The target is a bacterial shikimate kinase.

Target sequence: MHIVLGAPGPGKSTVIALVASQLPQWVVLDWDALMKPAGLLAGADIPSTPSTWTTYAALVRTMVESVGPDRVVLFGVQTPDEMVDWPEATWTLLDCADDERQRRLEKRGEHAPGIVEAIEDAATYRRLGIFTIDGTTLTPAQVARNVIERVQSLG

Starting minibinder: MREKAKKFIESYFRWNGKYTKSSNEQLEKLEDAIDDEFIEALKELIEVVEKENKSKKKKKKKK

Co-folded model of the target and the binder:
Amino acid sequence: MHIVLGAPGPGKSTVIALVASQLPQWVVLDWDALMKPAGLLAGADIPSTPSTWTTYAALVRTMVESVGPDRVVLFGVQTPDEMVDWPEATWTLLDCADDERQRRLEKRGEHAPGIVEAIEDAATYRRLGIFTIDGTTLTPAQVARNVIERVQSLG
Amino acid sequence: MREKAKKFIESYFRWNGKYTKSSNEQLEKLEDAIDDEFIEALKELIEVVEKENKSKKKKKKKK
């Protein structure tokens, strides 16, 4: 499977939609976006209900395994250490410079604590040493093209 | 439970605005992939929530 790791930033849903539209033989999943329908079905708000997190992760993993991980791209915020029981994955980091990330989050109306957390998450992800797409000067369409090229070159 | 699993998958595409040509193909792949293990994982999530609703109300947003 392919996992695309990225801290919160503007245009993520646009990138995911573009990747999905151009990889029709793949299943493109968004970790954060699955939480809402799972929570509505189960009767809880998954992001704010820590007791559901292990079972939610197992649900997403089972979806990937049932579909066939060789044709899955998962956009998420989980690190390799958090996904040891998952199918083997090729990792990509979507990153941008801290000042640009802050600018984009402020424009979206994010408040300072959330912005600080996103910048700290991005710094943590940079230390993982995984393949990185620097989106500081890229549009969502250009980011999506880079993700698609990586997925198609690795098969 | 199969119908609930289908509604979960359909809700993902509907609520998140991911309607494209490829989203119909992905929807079909996900629905065709519904198996006993997927249904069991969904049941387990529902059961955890039922226990949580009986025991506590504390909410915390993270990941």
């Amino acid at each position: 499977m392919h996992i695309v790791l990225g801290a919160p930033g503007p245009g993520k849903s646009t990138v995911i939609a573009l990747v999905a539209s151009q990889l029709p033989q793949w299943v493109v999943l968004d970790w954060d976006a699955l939480m809402k329908p799972a929570g509505l079905l189960a009767g809880a708000d998954i992001p704010s209900t820590p007791s559901t997190w292990t079972t939610y992760a197992a649900l997403v993993r089972t979806m990937v395994e049932s579909v066939g991980p060789d044709r899955v791209v998962l956009f998420g915020v989980q690190t390799p250490d958090e996904m040891v029981d998952w199918p083997e994955a090729t990792w990509t980091l979507l990153d941008c410079a801290d000042d640009e990330r802050q600018r984009r989050l402020e424009k979206r109306g994010e408040h300072a604590p959330g912005i600080v957390e996103a910048i700290e998450d991005a710094a943590t992800y940079r230390r993982l040493g995984i393949f990185t797409i620097d989106g500081t000067t890229l549009t969502p369409a250009q980011v999506a093209r880079n993700v698609i090229e990586r997925v198609q070159s690795l098969g | 439970m199969r119908e609930k699993a289908k509604k979960f998958i359909e809700s993902y595409f509907r609520w998140n605005g991911k309607y494209t040509k490829s989203s119909n193909e992905q929807l079909e792949k996900l629905e065709d992939a519904i198996d006993d293990e997927f249904i069991e994982a969904l049941k387990e999530l529902i059961e955890v929530v039922e226990k949580e609703n009986k025991s506590k109300k504390k909410k915390k947003k993270k990941k």

Every structure and binding effect described here is a computed prediction, not a measurement.

## Trial 1: Y12L

Does Y12L reduce the binder's affinity for the target?

Prediction: Yes, affinity seems to decrease. Tyr12, in the binder's first helix, lies against target Leu29, Asp30, Ala33 and Leu34 and hydrogen-bonds to the Asp30 backbone. Leucine, shorter and lacking a hydroxyl, keeps only Leu34, and nearby binder residues Trp15 and Asn16 also lose contacts. Tyrosine probably anchors this stretch, so the starting sequence remains the working design.

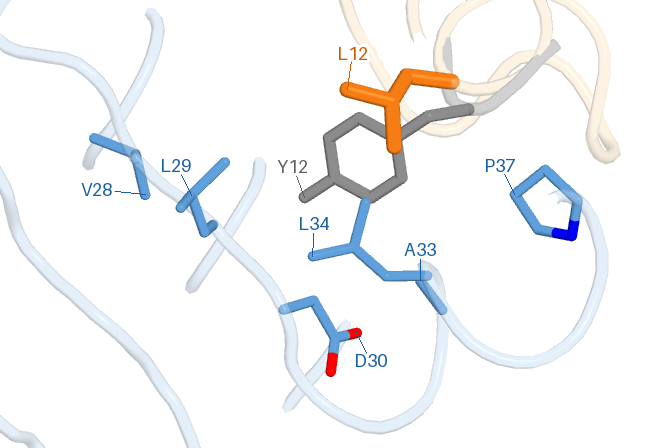
Y12L beside target Leu29, Asp30, Ala33 and Leu34, with the old side chain gray, the new one orange and the target's residues blue. The close-ups each come from a single predicted structure, whose polar contacts are dashed; some don't hold up in repeat predictions, and the text doesn't count them.

## Trial 2: W15D, K18E, S22N, K63R

Do W15D, K18E, S22N and K63R make this a better binder?

Prediction: No, it is about the same. The binder gives up Trp15's packing on target Leu40 and Lys18's salt bridge with target Asp30, while Arg63 makes no lasting contact. In the second helix, Asn22 adds a hydrogen bond to the target's Ser21 backbone and reaches Pro24. Gains may offset losses, and the mutations are not kept.

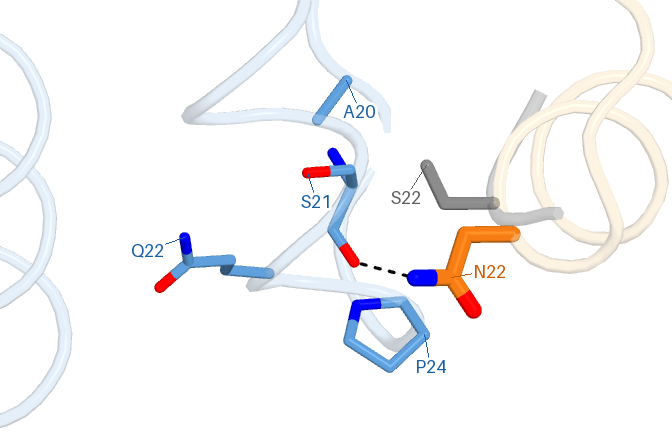
S22N with target Ala20, Ser21, Gln22 and Pro24.

## Trial 3: N16R, L30F, E52V, K60R

Do N16R, L30F, E52V and K60R hurt or help binding?

Prediction: Neither. The binder's larger Phe30 keeps leucine's contacts with target Val27 and Val67 and adds Leu29 and Met63. Binder position 16 trades a backbone hydrogen bond at target Ala33 for one at Val28. Val52 cannot make glutamate's hydrogen bond to target Ser51, and Arg60 stays clear of the target. The working design stands.

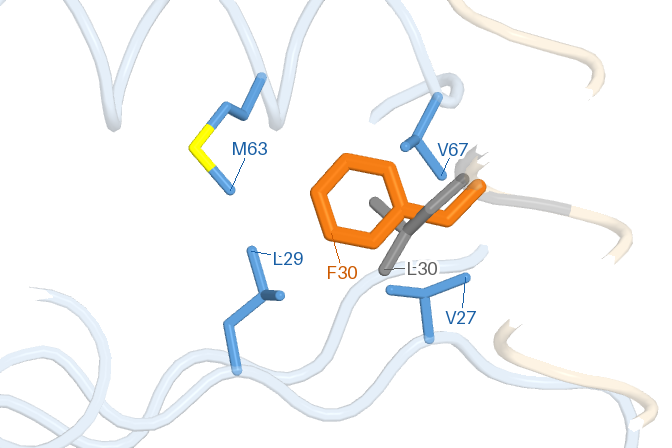
L30F among target Val27, Leu29, Met63 and Val67.

## Trial 4: S11D, T20S, E28K, K29T

We need a binder at least as good as the working design. Does the variant with S11D, T20S, E28K and K29T clear that bar?

Prediction: Yes, and surpasses it, becoming the working design. The binder's Asp11 only grazes target Pro37, Ser20 brushes target Ser21, and position 28 still has no lasting contact. Thr29 keeps target Val27 but lets go of Gln25. Binder Gln26 gains a hydrogen bond to the target's Leu23 backbone, which may hint at better seating of the second helix, but no single mutation can be credited.

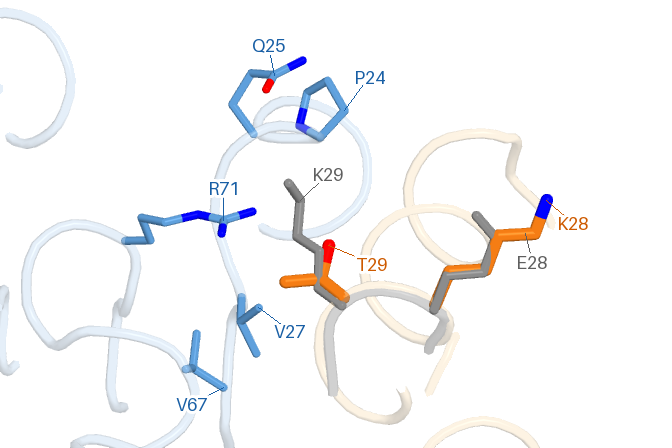
K29T and E28K near target Pro24, Gln25, Val27, Val67 and Arg71.

## Trial 5: Y12W, A33D, L45T, I46Y

Do Y12W, A33D, L45T and I46Y reduce affinity?

Prediction: Yes, affinity seems to fall sharply, and the set is dropped. No reliable bound structure emerges, so only the old contacts can guide us. The binder's Tyr12 hydrogen-bonds to the target backbone at Val28 and Asp30, Ala33 sits against target Ser66 and Val67, and Leu45 and Ile46 meet target Ala42. Losing the hydroxyl, pressing a charge against valine or reshaping the third helix's nonpolar face could each contribute.

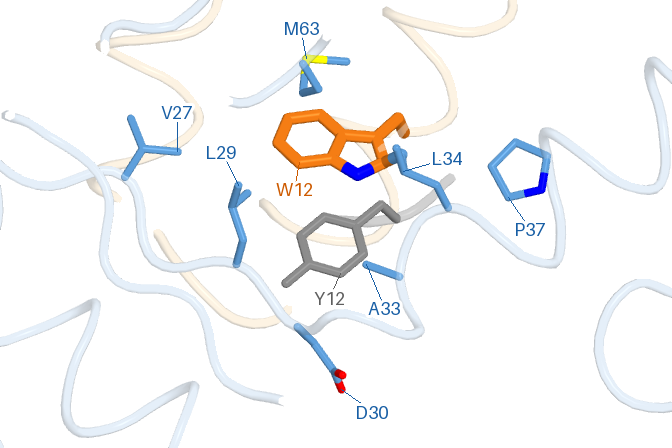
Y12W with target Leu29, Asp30, Ala33 and Leu34.

## Trial 6: E44D

Does E44D make this a better binder?

Prediction: No, it is essentially no different. Glu44, in the binder's third helix, only skims target Thr55, and aspartate does likewise. Shortening a peripheral side chain while keeping its charge seems to matter little, and Glu44 stays.

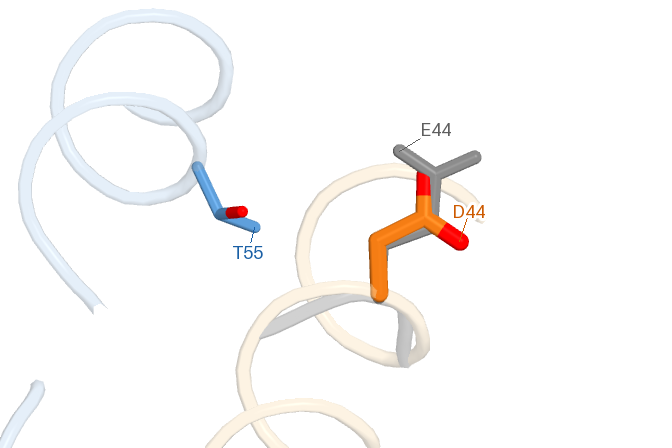
E44D next to target Thr55.

## Trial 7: N16M, S22Q, L30F, V48L

Do N16M, S22Q, L30F and V48L hurt or help binding?

Prediction: They hurt, and are discarded. The binder's Phe30 again broadens its packing, and Leu48 keeps valine's partners, target Thr52 and Thr55. However, Gln22 loses serine's hydrogen bond to the target's Ala20 backbone, and Met16 meets target Ile16 instead of Ala33. Binder Tyr12 and Trp15 also shed contacts, suggesting that the first helix is disturbed.

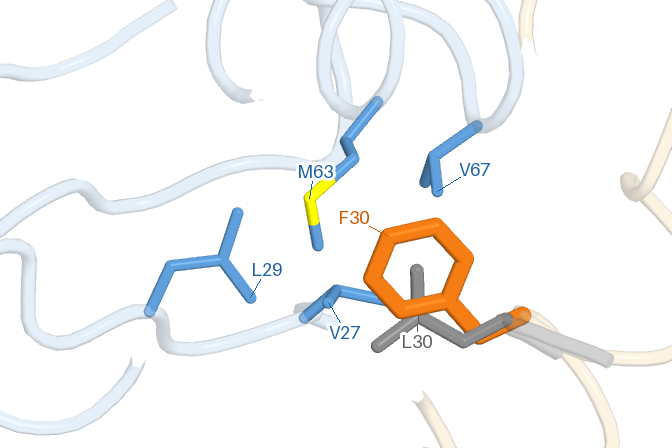
L30F against target Val27, Leu29, Met63 and Val67.

## Trial 8: K18L

Is the K18L variant at least as good as the working design?

Prediction: Yes, it is better, and becomes the working design. Lys18, in the loop after the binder's first helix, began with a salt bridge to target Asp30 but by now has no stable partner. Leucine rests on target Ala17, and binder Ser20 and Ser22 gain contacts, although Gln26 loses a hydrogen bond. A nonpolar side chain probably suits alanine's methyl group and helps settle the loop.

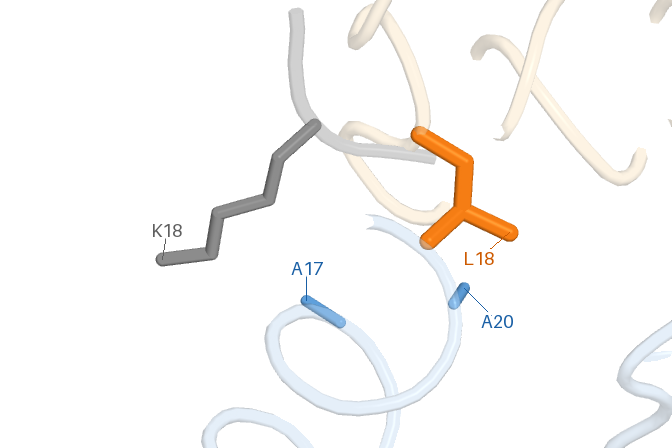
K18L by target Ala17 and Ala20.

## Trial 9: V48E

Does V48E reduce affinity?

Prediction: No, affinity seems steady. Val48, in the binder's third helix, touches target Thr52 and Thr55, whereas glutamate keeps only Thr52. These partly polar neighbors may tolerate a charge that can point toward water. With no advantage predicted, Val48 stays.

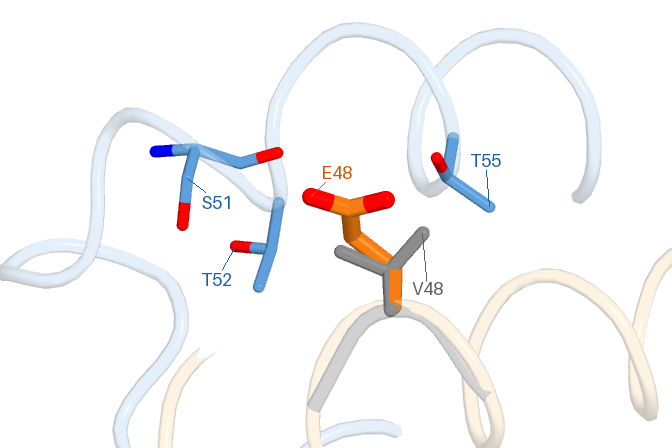
V48E with target Ser51, Thr52 and Thr55.

## Trial 10: F8M, W15F, S22W, A33V

Do F8M, W15F, S22W and A33V make this a better binder?

Prediction: No, a much worse one, which is set aside. Phe8, in the binder's first helix, nestles among target Leu34, Pro37, Ala38, Leu59 and Met63, whereas methionine lies toward Pro37, Leu40 and Leu41. Binder Phe15 loses tryptophan's hold on the target, and Trp22 forfeits serine's backbone hydrogen bonds. Val33 adds target Met63, but the binder as a whole appears to shift, and no one mutation can be blamed.

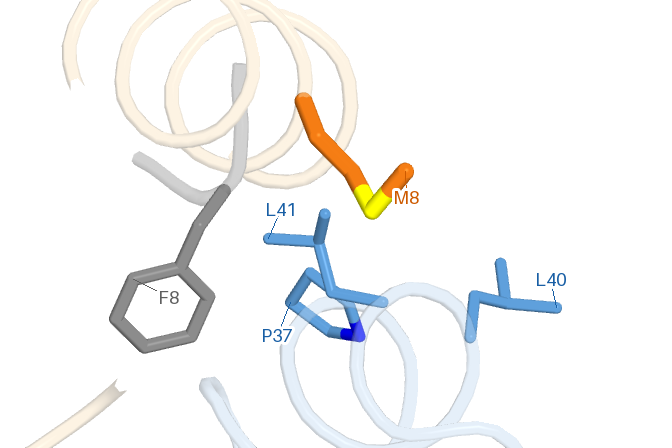
F8M near target Pro37, Leu40 and Leu41, with the old binder laid onto the new pose.

## Trial 11: Y12M, S22F, E25F, L45S

Do Y12M, S22F, E25F and L45S hurt or help binding?

Prediction: They hurt badly and are not kept. The model cannot place this binder with confidence. Its Met12 and Phe22 lack the hydroxyls that tyrosine and serine offer the target backbone, and serine is a small, polar substitute for Leu45 against target Ala38, Ala42 and Thr55. These seem likelier causes than replacing binder Glu25, which hardly reaches the target.

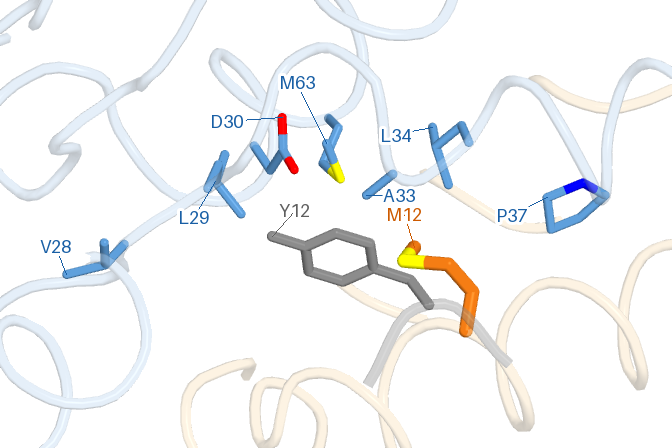
Y12M among target Val28, Leu29, Asp30, Ala33 and Leu34.

## Trial 12: L30Y

Does the L30Y variant at least match the working design?

Prediction: No, it falls short, so Leu30 stays. This leucine in the binder's second helix touches target Met63. Tyrosine instead lies on target Val27 and Val28 and hydrogen-bonds to the Val28 backbone. Meanwhile, binder Phe8 loses target Leu59 and Met63, and binder Ser22 loses its bond to Ala20. The new hydrogen bond may come at the expense of the surrounding fit.

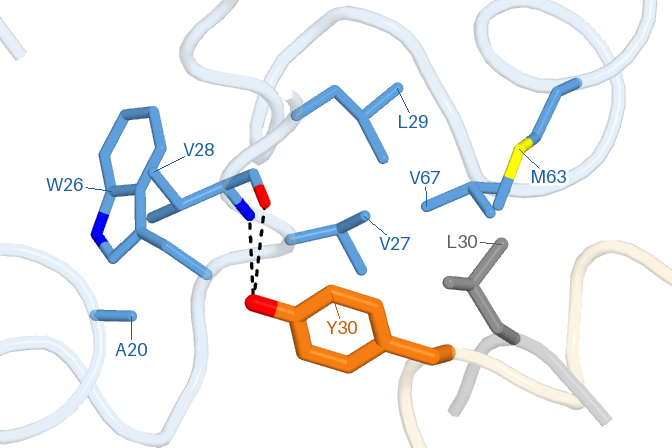
L30Y with target Val27, Val28, Leu29, Met63 and Val67.

## Trial 13: E37K

Does E37K reduce affinity?

Prediction: No, affinity seems unchanged. Glu37, early in the binder's third helix, scarcely meets target Thr62, while lysine reaches Thr62, Glu65 and Ser66. A positive charge near Glu65 looks attractive, but no salt bridge appears, and binder Phe38 loses target Leu59. The effects may cancel, and Glu37 stays.

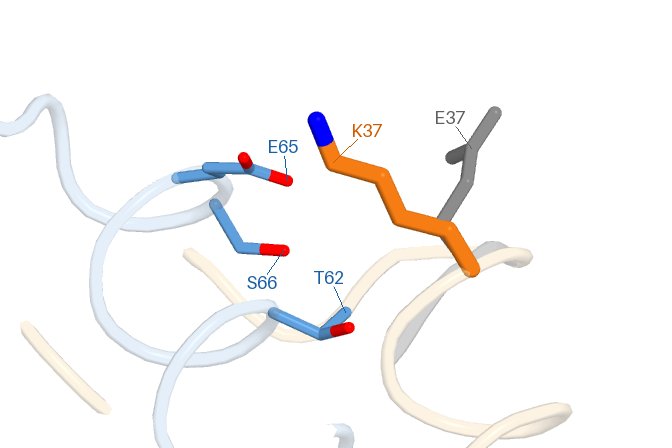
E37K beside target Thr62, Glu65 and Ser66.

## Trial 14: N16L, S22Y, D35S, N53E

Do N16L, S22Y, D35S and N53E make this a better binder?

Prediction: No, a far worse one, so the working design stands. The binder's Leu16 settles on target Ala33, Ser35 preserves the hydrogen bond to target Ser66, and Glu53 makes no lasting contact. Tyr22 bonds to the target backbone at Val28, where serine used Ala20 and Leu23. Binder Tyr12, Trp15 and Leu18 all lose contacts. Bulk at position 22 may displace the binder, though this trial does not isolate it.

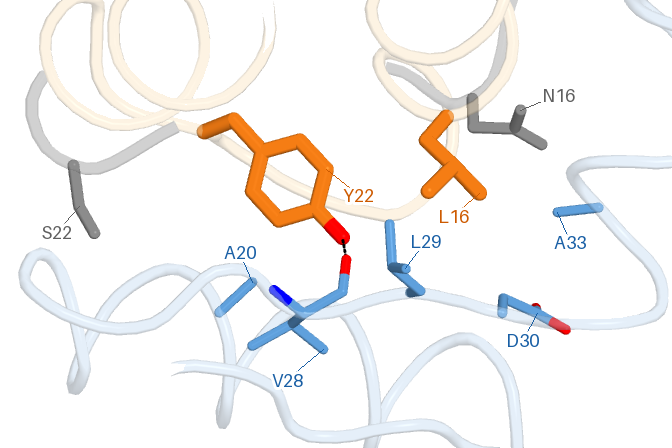
S22Y and N16L near target Ala20, Val28 and Ala33, with the old binder laid onto the new pose.

## Trial 15: F8V

Does F8V hurt or help binding?

Prediction: It hurts greatly, and Phe8 stays. Valine touches target Pro37, Ala38 and Leu41 but misses Leu34, Leu59 and Met63, which the ring reaches. A helical turn away, binder Tyr12 loses its packing on target Leu29 and Asp30 and its hydrogen bond to Val28. A short, branched side chain here seems to unsettle the neighboring anchor too.

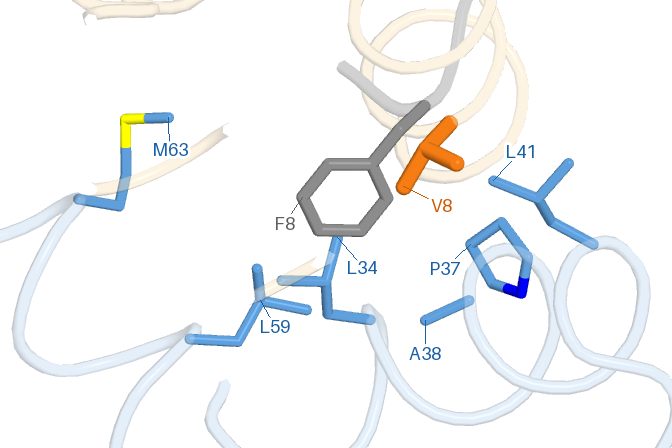
F8V among target Leu34, Pro37, Ala38, Leu41, Leu59 and Met63.

## Trial 16: F8Q, F38W, I46W, N53Q

Is the variant with F8Q, F38W, I46W and N53Q at least as good as the working design?

Prediction: No, it falls far short and is dropped. The binder's Trp38 keeps phenylalanine's partners, target Leu59 and Met63, and adds Leu34, Thr62 and a backbone hydrogen bond. Trp46 retains target Ala42 but loses Leu41, and Gln53 stays peripheral. Polar Gln8 touches only target Leu41, and binder Tyr12 loses its backbone hydrogen bonds. Disruption of the first helix plausibly outweighs the extra contacts at position 38.

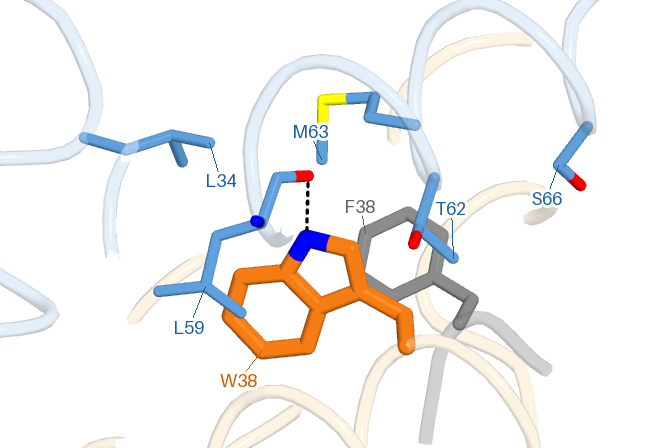
F38W with target Leu34, Leu59, Thr62, Met63 and Ser66.

## Trial 17: F8L

Does F8L reduce affinity?

Prediction: No, affinity seems steady, and Phe8 is retained. Of the ring's target partners, leucine keeps only Ala38, so its own contacts do not explain why it fares better than valine. Binder Tyr12 does keep its contacts this time, suggesting that position 8 matters partly for how it seats the helix.

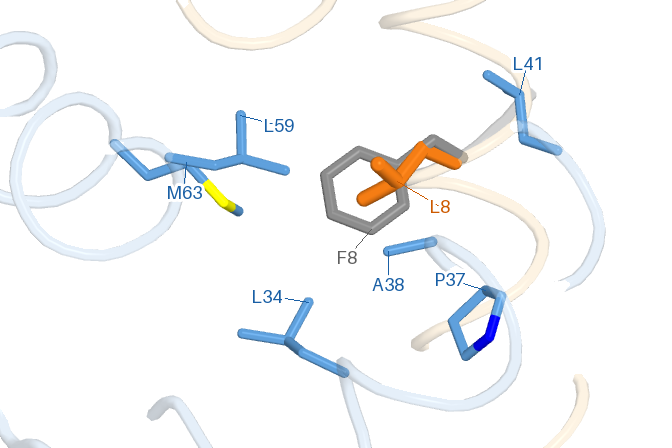
F8L among target Leu34, Pro37, Ala38, Leu41, Leu59 and Met63.

## Trial 18: F8L, S22D, L30V, V48S

Do F8L, S22D, L30V and V48S make this a better binder?

Prediction: No, a much worse one, which is not adopted. The binder's Leu8 again touches only target Ala38. Val30 meets target Val27, Met63 and Val67, and Ser48 hydrogen-bonds to target Thr55 but loses Thr52. Asp22 loses all of serine's stable contacts, perhaps because a carboxylate cannot donate hydrogen bonds to backbone carbonyls. Since F8L alone is tolerated, the damage probably comes from the other mutations or the combination.

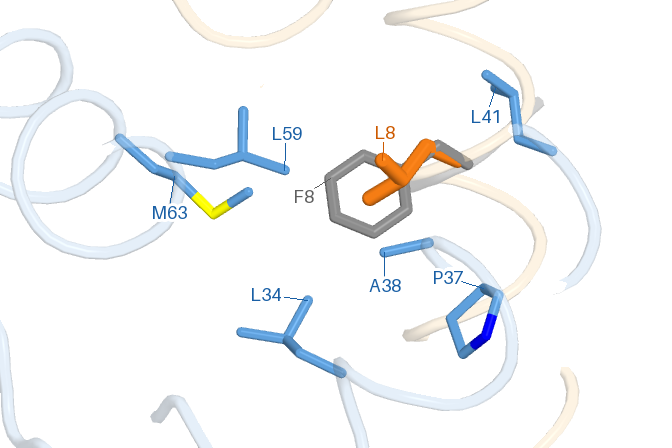
F8L with target Leu34, Pro37, Ala38, Leu59 and Met63.

## The final design

The best design is the one from trial 8, carrying S11D, K18L, T20S, E28K and K29T. It is predicted to bind far better than the starting design, with a confidently modelled interface.

Final sequence: MREKAKKFIEDYFRWNGLYSKSSNEQLKTLEDAIDDEFIEALKELIEVVEKENKSKKKKKKKK

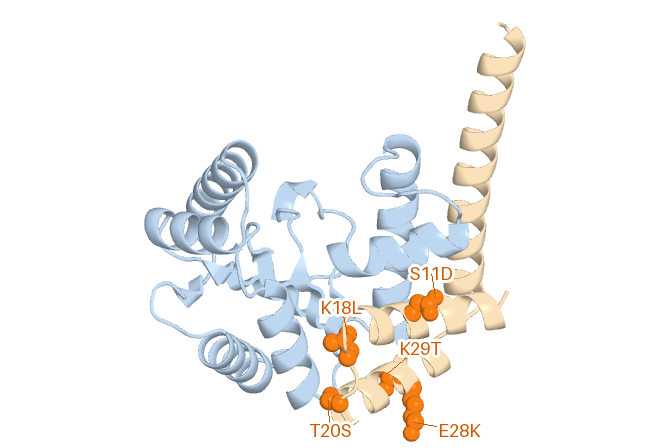
The final complex, with the target pale blue, the binder pale orange and the side chains that differ from the start as orange spheres.

What does this target want from a binder? In the first helix, the predictions favor tyrosine at position 12, which combines nonpolar packing with hydrogen bonds to the target backbone at Val28 and Asp30. Position 8 suits a sizeable hydrophobic residue facing target Leu34, Ala38, Leu59 and Met63: phenylalanine or leucine serves, while valine does not. At binder position 18, leucine against target Ala17 is favored over lysine.

Along the second helix, the favored design uses Ser22 and Gln26 to hydrogen-bond to the target backbone. Asparagine at 22 appears tolerable, but larger or charged replacements occur only in poorer variants, always alongside other mutations. Binder Leu30 and Ala33 cover target Met63 and Val67, and Asp35 in the following loop bonds to target Ser66. In the third helix, the modelled interface relies on nonpolar Phe38, Leu42, Leu45, Ile46 and Val49 against the target surface around Leu41, Ala42 and Leu59, though none is tested alone. Binder positions 37, 44 and 48 accept the charged replacements tried without predicted gain.

The predictions argue against giving up Tyr12, shrinking position 8 to valine or putting tyrosine at 30, and more generally against adding a local contact that unseats the first helix.